Side-chain swaps in a nanobody against a ribonuclease P protein

The surface this nanobody covers is a helix and the neighboring strands of the ribonuclease P protein component from Bacteroidota. All structures and outcomes here come from computation, not experiment.

Target: MVERQRFTFKKEERVTGNKRISALFAHGASFLVYPFKVVFYDYECAVSGPVSVLVSIPKKRLRRATARNRMKRLVREAYRINKELIPSDLLPDNRRVDIAFIYIKDELSGYDKVERSICKSLREISSKLKAERAKC

Starting nanobody: QVQLVESGGGLVQPGGSLRLSCAASRSLLFLNNVGWYRQAPGKERESVASHIFLLSPKYADSVKGRFTISRDNAKNTVYLQMNSLKPEDTAVYYCTTYDGRRKTESWGQGTQVTVSS

The two are predicted to dock like this:
Amino acid sequence: MVERQRFTFKKEERVTGNKRISALFAHGASFLVYPFKVVFYDYECAVSGPVSVLVSIPKKRLRRATARNRMKRLVREAYRINKELIPSDLLPDNRRVDIAFIYIKDELSGYDKVERSICKSLREISSKLKAERAKC
Amino acid sequence: QVQLVESGGGLVQPGGSLRLSCAASRSLLFLNNVGWYRQAPGKERESVASHIFLLSPKYADSVKGRFTISRDNAKNTVYLQMNSLKPEDTAVYYCTTYDGRRKTESWGQGTQVTVSS
């Protein structure tokens, strides 16, 4: 109860813009946590910001728009509630992290499976960021 | 390391077609950015076509409308369909990818395409 009021998914937490999306897929690191392909890109940026997220549910996976919109909503909700799994100390000044969650299953998934997958993905990203920061 | 192996090159008459294949040692699900470059004798290597996952393919102006890049995820293969070939298309064609996890480019060995009467 009330936890919803403390967890937001603001405009700056969304990956937008063709250049930014292109860079994410051109340079990002990929891994699988079924039912998602996960891509993330940790880069220097003069304008600091939060972790930003792109959710992609390809039409070839779910043909109905209502199904795709439901999956987007589930992923965004799971992310919003669990985004602290990438702690802010892994985002020093002049760094940004963009993440894409790309659905690779041909049918709907329930929220519990989506949330477990998102949590595991965020923990994996956090681990990789910690390793990269330790090299400095 | 991603290994890339090109095939499908050869000798073809002007106006002909060839389909180049690039077999990848890893699933294409992990290869977000794939491309084709070519190098003619005495010239610098140039980009011919590229495809970033979920985005539209990009082509050099000299090949637009004649060449098409595509992927087959089931076969882990990237293709370059080359139609209406011209003598100017004669070159060694290289398949490329960028591995964001290792931050490295991978290149194939190249395949020769010769367009001549």
């Amino acid at each position: 109860m009330v936890e919803r009021q403390r967890f937001t998914f603001k405009k700056e937490e969304r990956v937008t813009g063709n250049k930014r999306i292109s860079a994410l897929f051109a340079h990002g690191a990929s891994f699988l946590v079924y039912p998602f392909k996960v891509v993330f890109y940790d880069y220097e940026c003069a304008v600091s910001g939060p972790v930003s997220v792109l959710v992609s549910i390809p039409k070839k996976r779910l043909r109905r728009a209502t199904a795709r919109n439901r999956m987007k909503r589930l992923v965004r909700e799971a992310y919003r509630i669990n985004k602290e799994l990438i702690p802010s100390d892994l985002l020093p000044d002049n760094r940004r992290v963009d993440i894409a969650f790309i659905y690779i299953k041909d049918e709907l998934s329930g929220y519990d499976k989506v949330e477990r997958s998102i949590c595991k993905s965020l923990r994996e990203i956090s681990s990789k960021l910690k390793a990269e920061r330790a090299k400095c | 390391q991603v290994q890339l192996v090109e095939s499908g090159g050869g000798l073809v008459q002007p106006g002909g077609s060839l389909r180049l294949s690039c077999a990848a040692s890893r699933s294409l699900l992990f290869l977000n950015n794939v491309g084709w470059y070519r190098q003619a004798p005495g010239k610098e290597r140039e980009s011919v076509a590229s495809h970033i996952f979920l985005l539209s393919p990009k082509y050099a102006d000299s090949v637009k409308g004649r060449f098409t890049i595509s992927r087959d995820n089931a076969k882990n293969t990237v293709y370059l369909q080359m139609n209406s070939l011209k003598p100017e298309d004669t070159a060694v064609y290289y398949c490329t990818t960028y591995d964001g996890r290792r931050k490295t480019e991978s290149w194939g060995q190249g395949t020769q395409v010769t367009v001549s009467s």

Numbering is sequential along each chain, not by an antibody scheme. Every swap is in the binder, and each variant is compared with the baseline, the best design so far.

Problem: Could N33W/I52V/L55N cost the binder some of its grip on the target?

Solution: Yes, the predicted grip loosens. In the baseline, CDR1's N33 grazes target F25 and A26, while in CDR2, I52 rests on that pair and L55 on target S22. The variant cannot be placed reliably. Added bulk or lost nonpolar contact could be responsible.

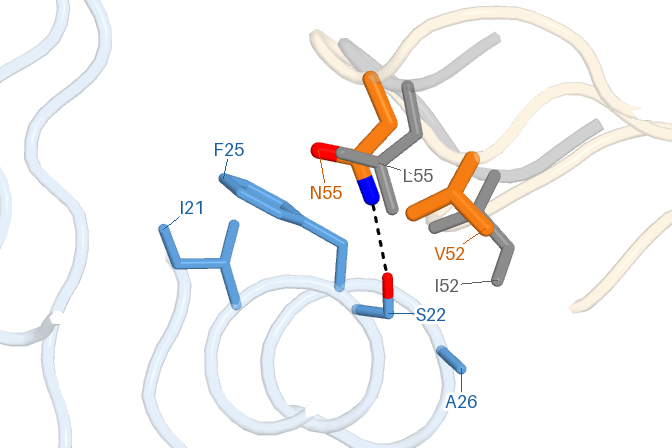
I52V and L55N near target S22, F25 and A26, with old side chains gray, new ones orange and target residues blue. These views use one predicted model apiece and draw its polar contacts as dashes; the text goes by what most predictions agree on, which may be fewer bonds.

Problem: Is N32S/F53S/L54Y worth pursuing for binding?

Solution: No, it is predicted to bind worse. Binder N32 hydrogen-bonds to target S30 and K37, and all three original residues touch target F25, with F53 and L54 also reaching target I102. No dependable pose emerges. Trading F53's ring for a small polar group may uncover this hydrophobic patch, though no swap is isolated.

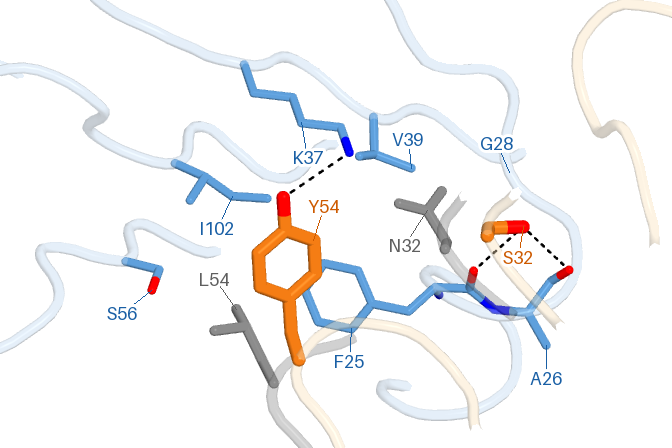
N32S and L54Y near target F25, K37 and I102.

Problem: Should I prioritize Y98L when choosing which binders to make?

Solution: No, predicted binding falls. Y98, in CDR3, lies against target H27, and with leucine the binder's position becomes uncertain. A branched aliphatic chain may be a poor substitute for a flat ring there.

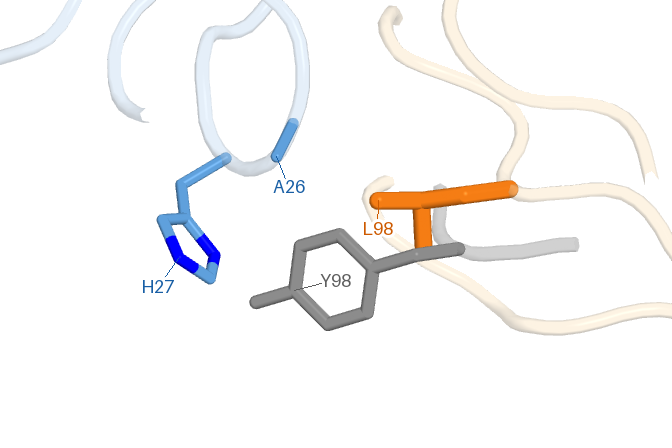
Y98L beside target A26 and H27.

Problem: In the computational model, does Y98H tighten or loosen the complex?

Solution: It loosens the complex. Histidine keeps a ring to offer target H27, yet gives no trustworthy pose. With leucine also losing, tyrosine's reach or its hydroxyl probably matters. The starting design remains the baseline.

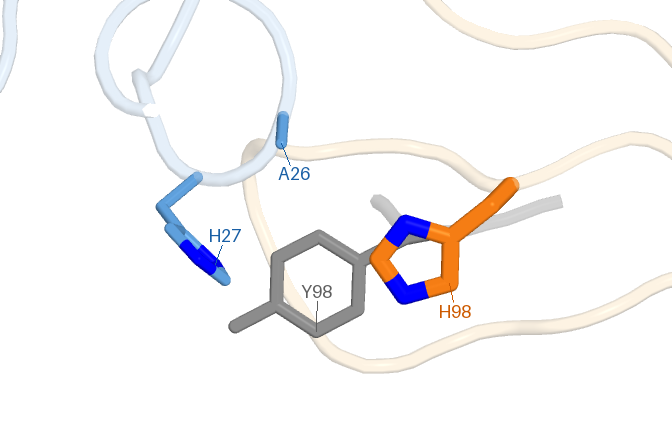
Y98H beside target A26 and H27.

Problem: Is L29M likely to be harmful to binding?

Solution: No, it is predicted to help, and it enters the baseline. Binder L29, in CDR1, hydrogen-bonds to target K37 through its backbone. Methionine keeps that bond and adds contact with target L32, plausibly because its longer, flexible chain reaches that nonpolar neighbor.

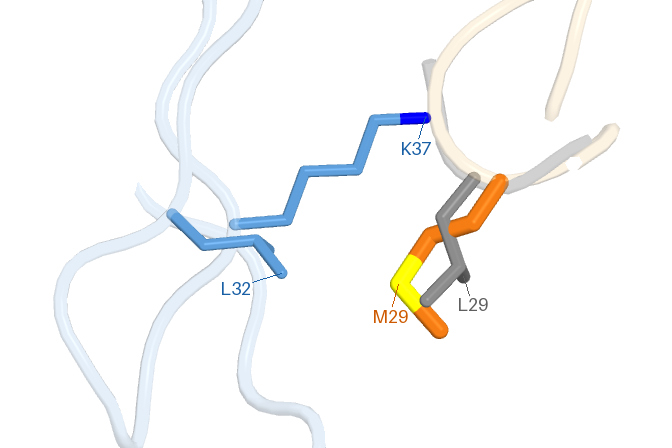
L29M with target L32 and K37.

Problem: Could G100Q weaken the binder's hold?

Solution: Yes, the predicted hold is much weaker. G100, in CDR3, only brushes target H27, G28 and A29, and the variant finds no settled placement. In this baseline, the loop may lack room for a side chain or need glycine's flexibility.

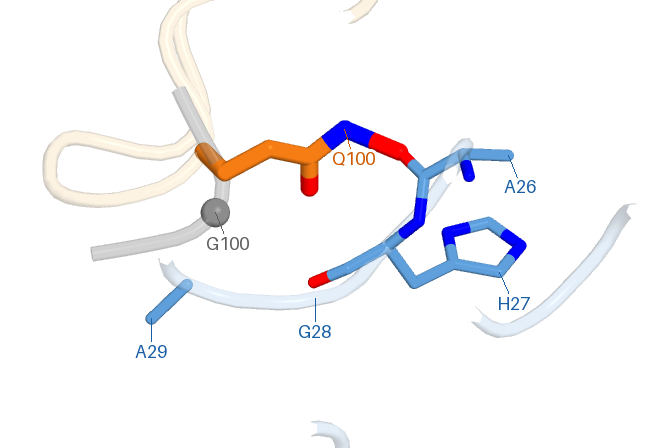
G100Q near target H27, G28 and A29.

Problem: Is F30I/Y98H/G100A worth pursuing?

Solution: No, it is expected to bind far worse. The swaps alter binder F30's contact with target L32, Y98's with target H27, and the glycine skimming the same stretch. The new contacts cannot be trusted. Y98H has already lost alone, so this says little about the other two.

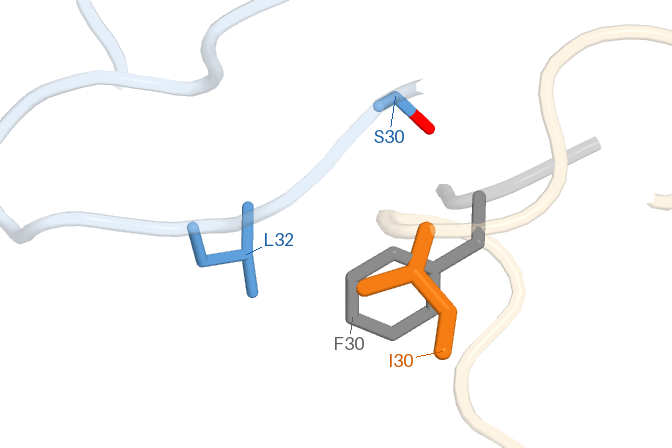
F30I near target S30 and L32.

Problem: Should N32G/I52V/Y98K be a priority to make?

Solution: No, predicted binding drops sharply. Glycine removes the binder amide that bonds to target S30 and K37, valine shortens the chain against target F25 and A26, and lysine replaces the ring on target H27. The model cannot position the variant with confidence, and the blame cannot be divided.

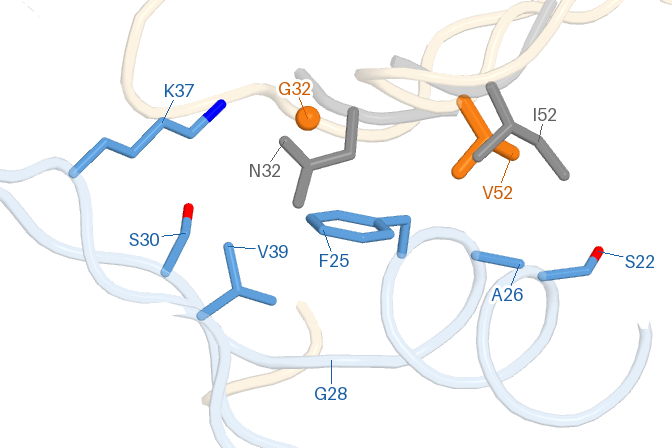
N32G and I52V near target F25, A26, S30 and K37.

Problem: Does N32Y tighten or loosen the modelled complex?

Solution: It loosens it greatly, leaving the pose unresolved. Binder N32 fits against target F25 while bonding to S30 and K37. Tyrosine is probably too large, and serine and glycine also appear in losing variants, which suggests that this spot suits a compact amide.

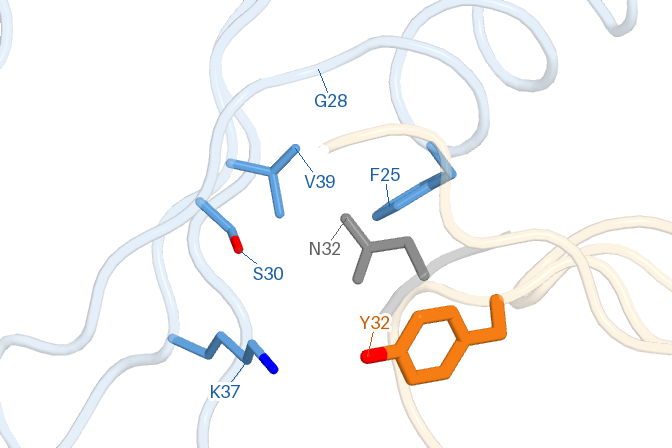
N32Y among target F25, S30 and K37.

Problem: Is Y98H likely to harm binding now that the baseline carries M29?

Solution: Yes, the predicted harm is large. Again no reliable pose remains once tyrosine leaves target H27, so methionine in CDR1 does not appear to compensate.

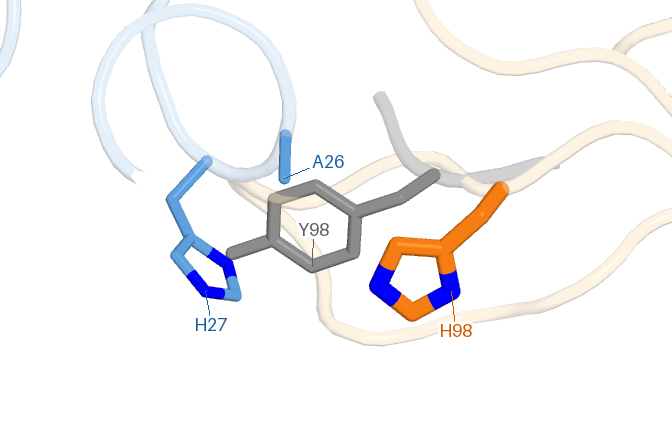
Y98H next to target A26 and H27.

Problem: Could N33P/G100Q/R101F cost the binder some grip?

Solution: No, the predicted grip tightens, and this becomes the baseline. Binder N33 rests on target A26, whereas proline covers both F25 and A26. Where glycine hardly touched, Q100 lies along target G28, A29 and S30, hydrogen-bonds to the backbone of target F25, and pairs backbone to backbone with S30. Binder R101 leans on target A29 but sits near the like-charged target K128. F101 drops that charge and bonds to target S30 through its backbone.

The pose shifts. Binder L31 gains target K37 and I102, and I52 gains target S22. Binder M29 loses its bond to K37, N32 its bond to S30, and F30 its contact with target L32. Since G100Q loses alone, glutamine seems to need one or both companions, perhaps to reposition the loop. No single swap can take the credit.

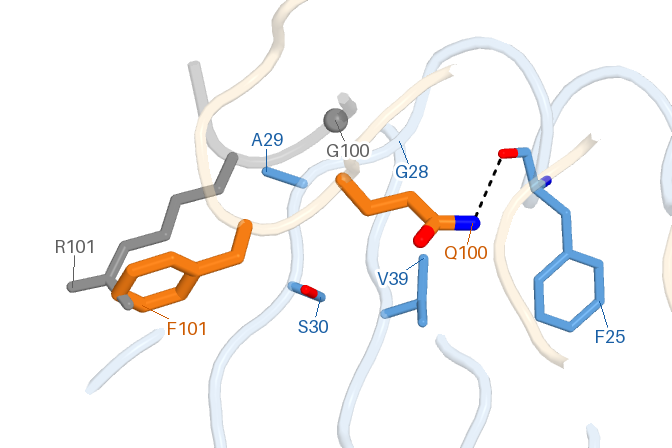
G100Q and R101F near target F25, G28, A29 and S30, with the old binder laid onto the new pose.

Problem: Does I52V/F53K merit further work for binding?

Solution: No, it is predicted to bind much worse, with no credible pose. Binder I52 touches target S22 and F25, and F53 sits on target F25 and I102. Lysine plausibly does the damage by bringing charge into a hydrophobic patch, but it is not tested alone.

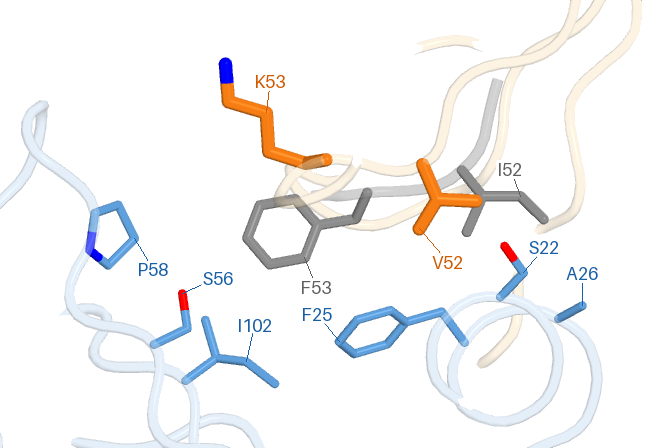
F53K and I52V near target S22, F25 and I102.

Problem: Should I put L31Q/F53M/L55R high on my list?

Solution: No, expected binding falls steeply. Binder L31 lies on target K37 and I102, F53 on F25 and I102, and L55 on the target helix at N18, I21 and S22. The variant's placement is doubtful. Making both leucines polar while removing a ring probably sacrifices too much hydrophobic contact.

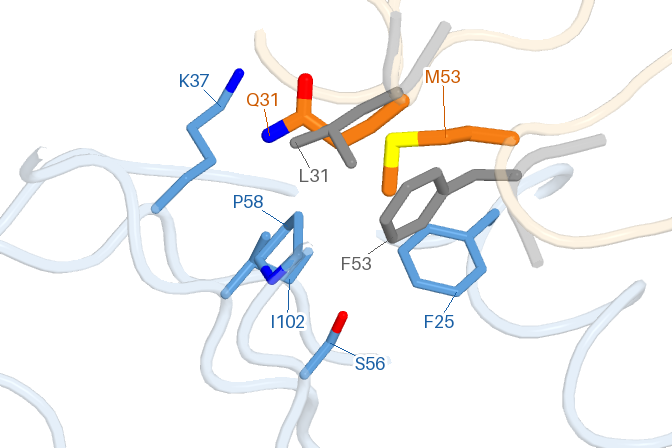
L31Q and F53M near target F25, K37 and I102, with the variant laid onto the earlier design's pose.

Problem: In the model, does M29L/I52V tighten or loosen the complex?

Solution: It tightens the complex, and both swaps carry forward. Binder position 29 now only grazes target K37 with either side chain. V52 keeps isoleucine's contact with target F25 but gives up S22. These contacts do not explain the gain, though valine is evidently tolerated in this pose.

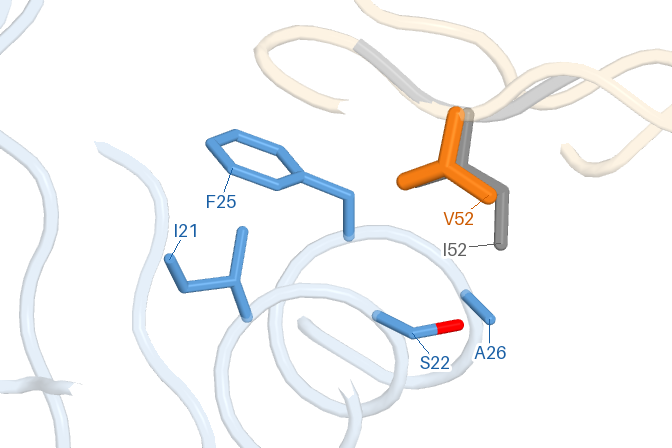
I52V near target S22, F25 and A26.

Problem: Is P33R/L54G/Q100G likely to hurt binding?

Solution: Yes, it is predicted to hurt badly. Arginine makes no lasting contact where proline covered target F25 and A26. Binder L54 touched target F25, L54 and S56, but glycine merely skims F25. G100 loses glutamine's hydrogen bonds. The pose moves, drawing binder F30, L31 and F53 off target I102, K37 and F25, respectively. New contacts, including binder L29 on target L32, apparently cannot make up for this.

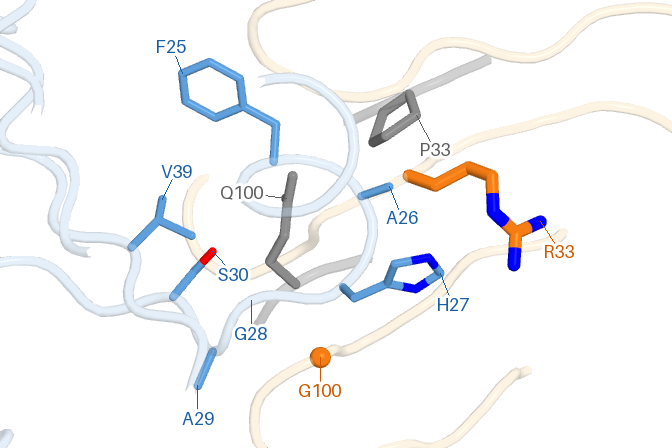
Q100G and P33R near target F25, A26, G28 and S30.

The best design overall carries N33P/I52V/G100Q/R101F, with leucine restored at position 29. It is predicted to bind far better than the start, and its modelled interface is moderately confident.

Final nanobody: QVQLVESGGGLVQPGGSLRLSCAASRSLLFLNPVGWYRQAPGKERESVASHVFLLSPKYADSVKGRFTISRDNAKNTVYLQMNSLKPEDTAVYYCTTYDQFRKTESWGQGTQVTVSS

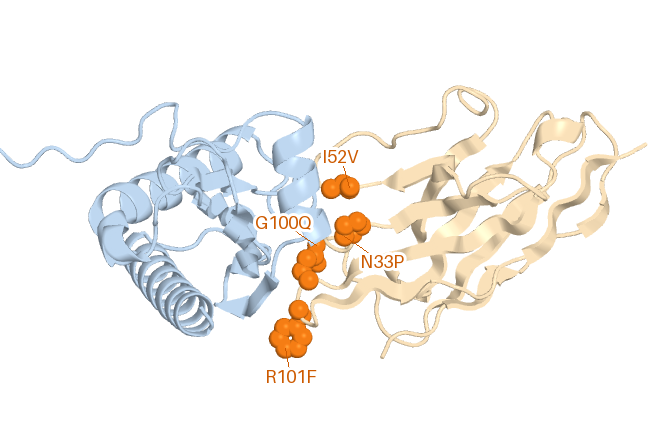
The final complex, with the target pale blue, the binder pale orange and side chains that differ from the start as orange spheres.

The predictions favor nonpolar cover for target F25 and I102. Binder P33, V52, F53 and L54 surround F25, while F30, L31 and F53 meet I102, and L55 rests on the helix. Along target H27 to S30, they favor hydrogen bonding: Y98 lies on H27 and bonds to the backbone of H27 and G28, and Q100 and F101 use their own backbones to engage S30. Glutamine at 100 is favored together with P33 and F101, not alone.

They disfavor replacing binder Y98 or putting a bulky ring at binder position 32. Charged, polar or much smaller residues in the hydrophobic cluster also look best avoided, although that evidence comes from combined swaps.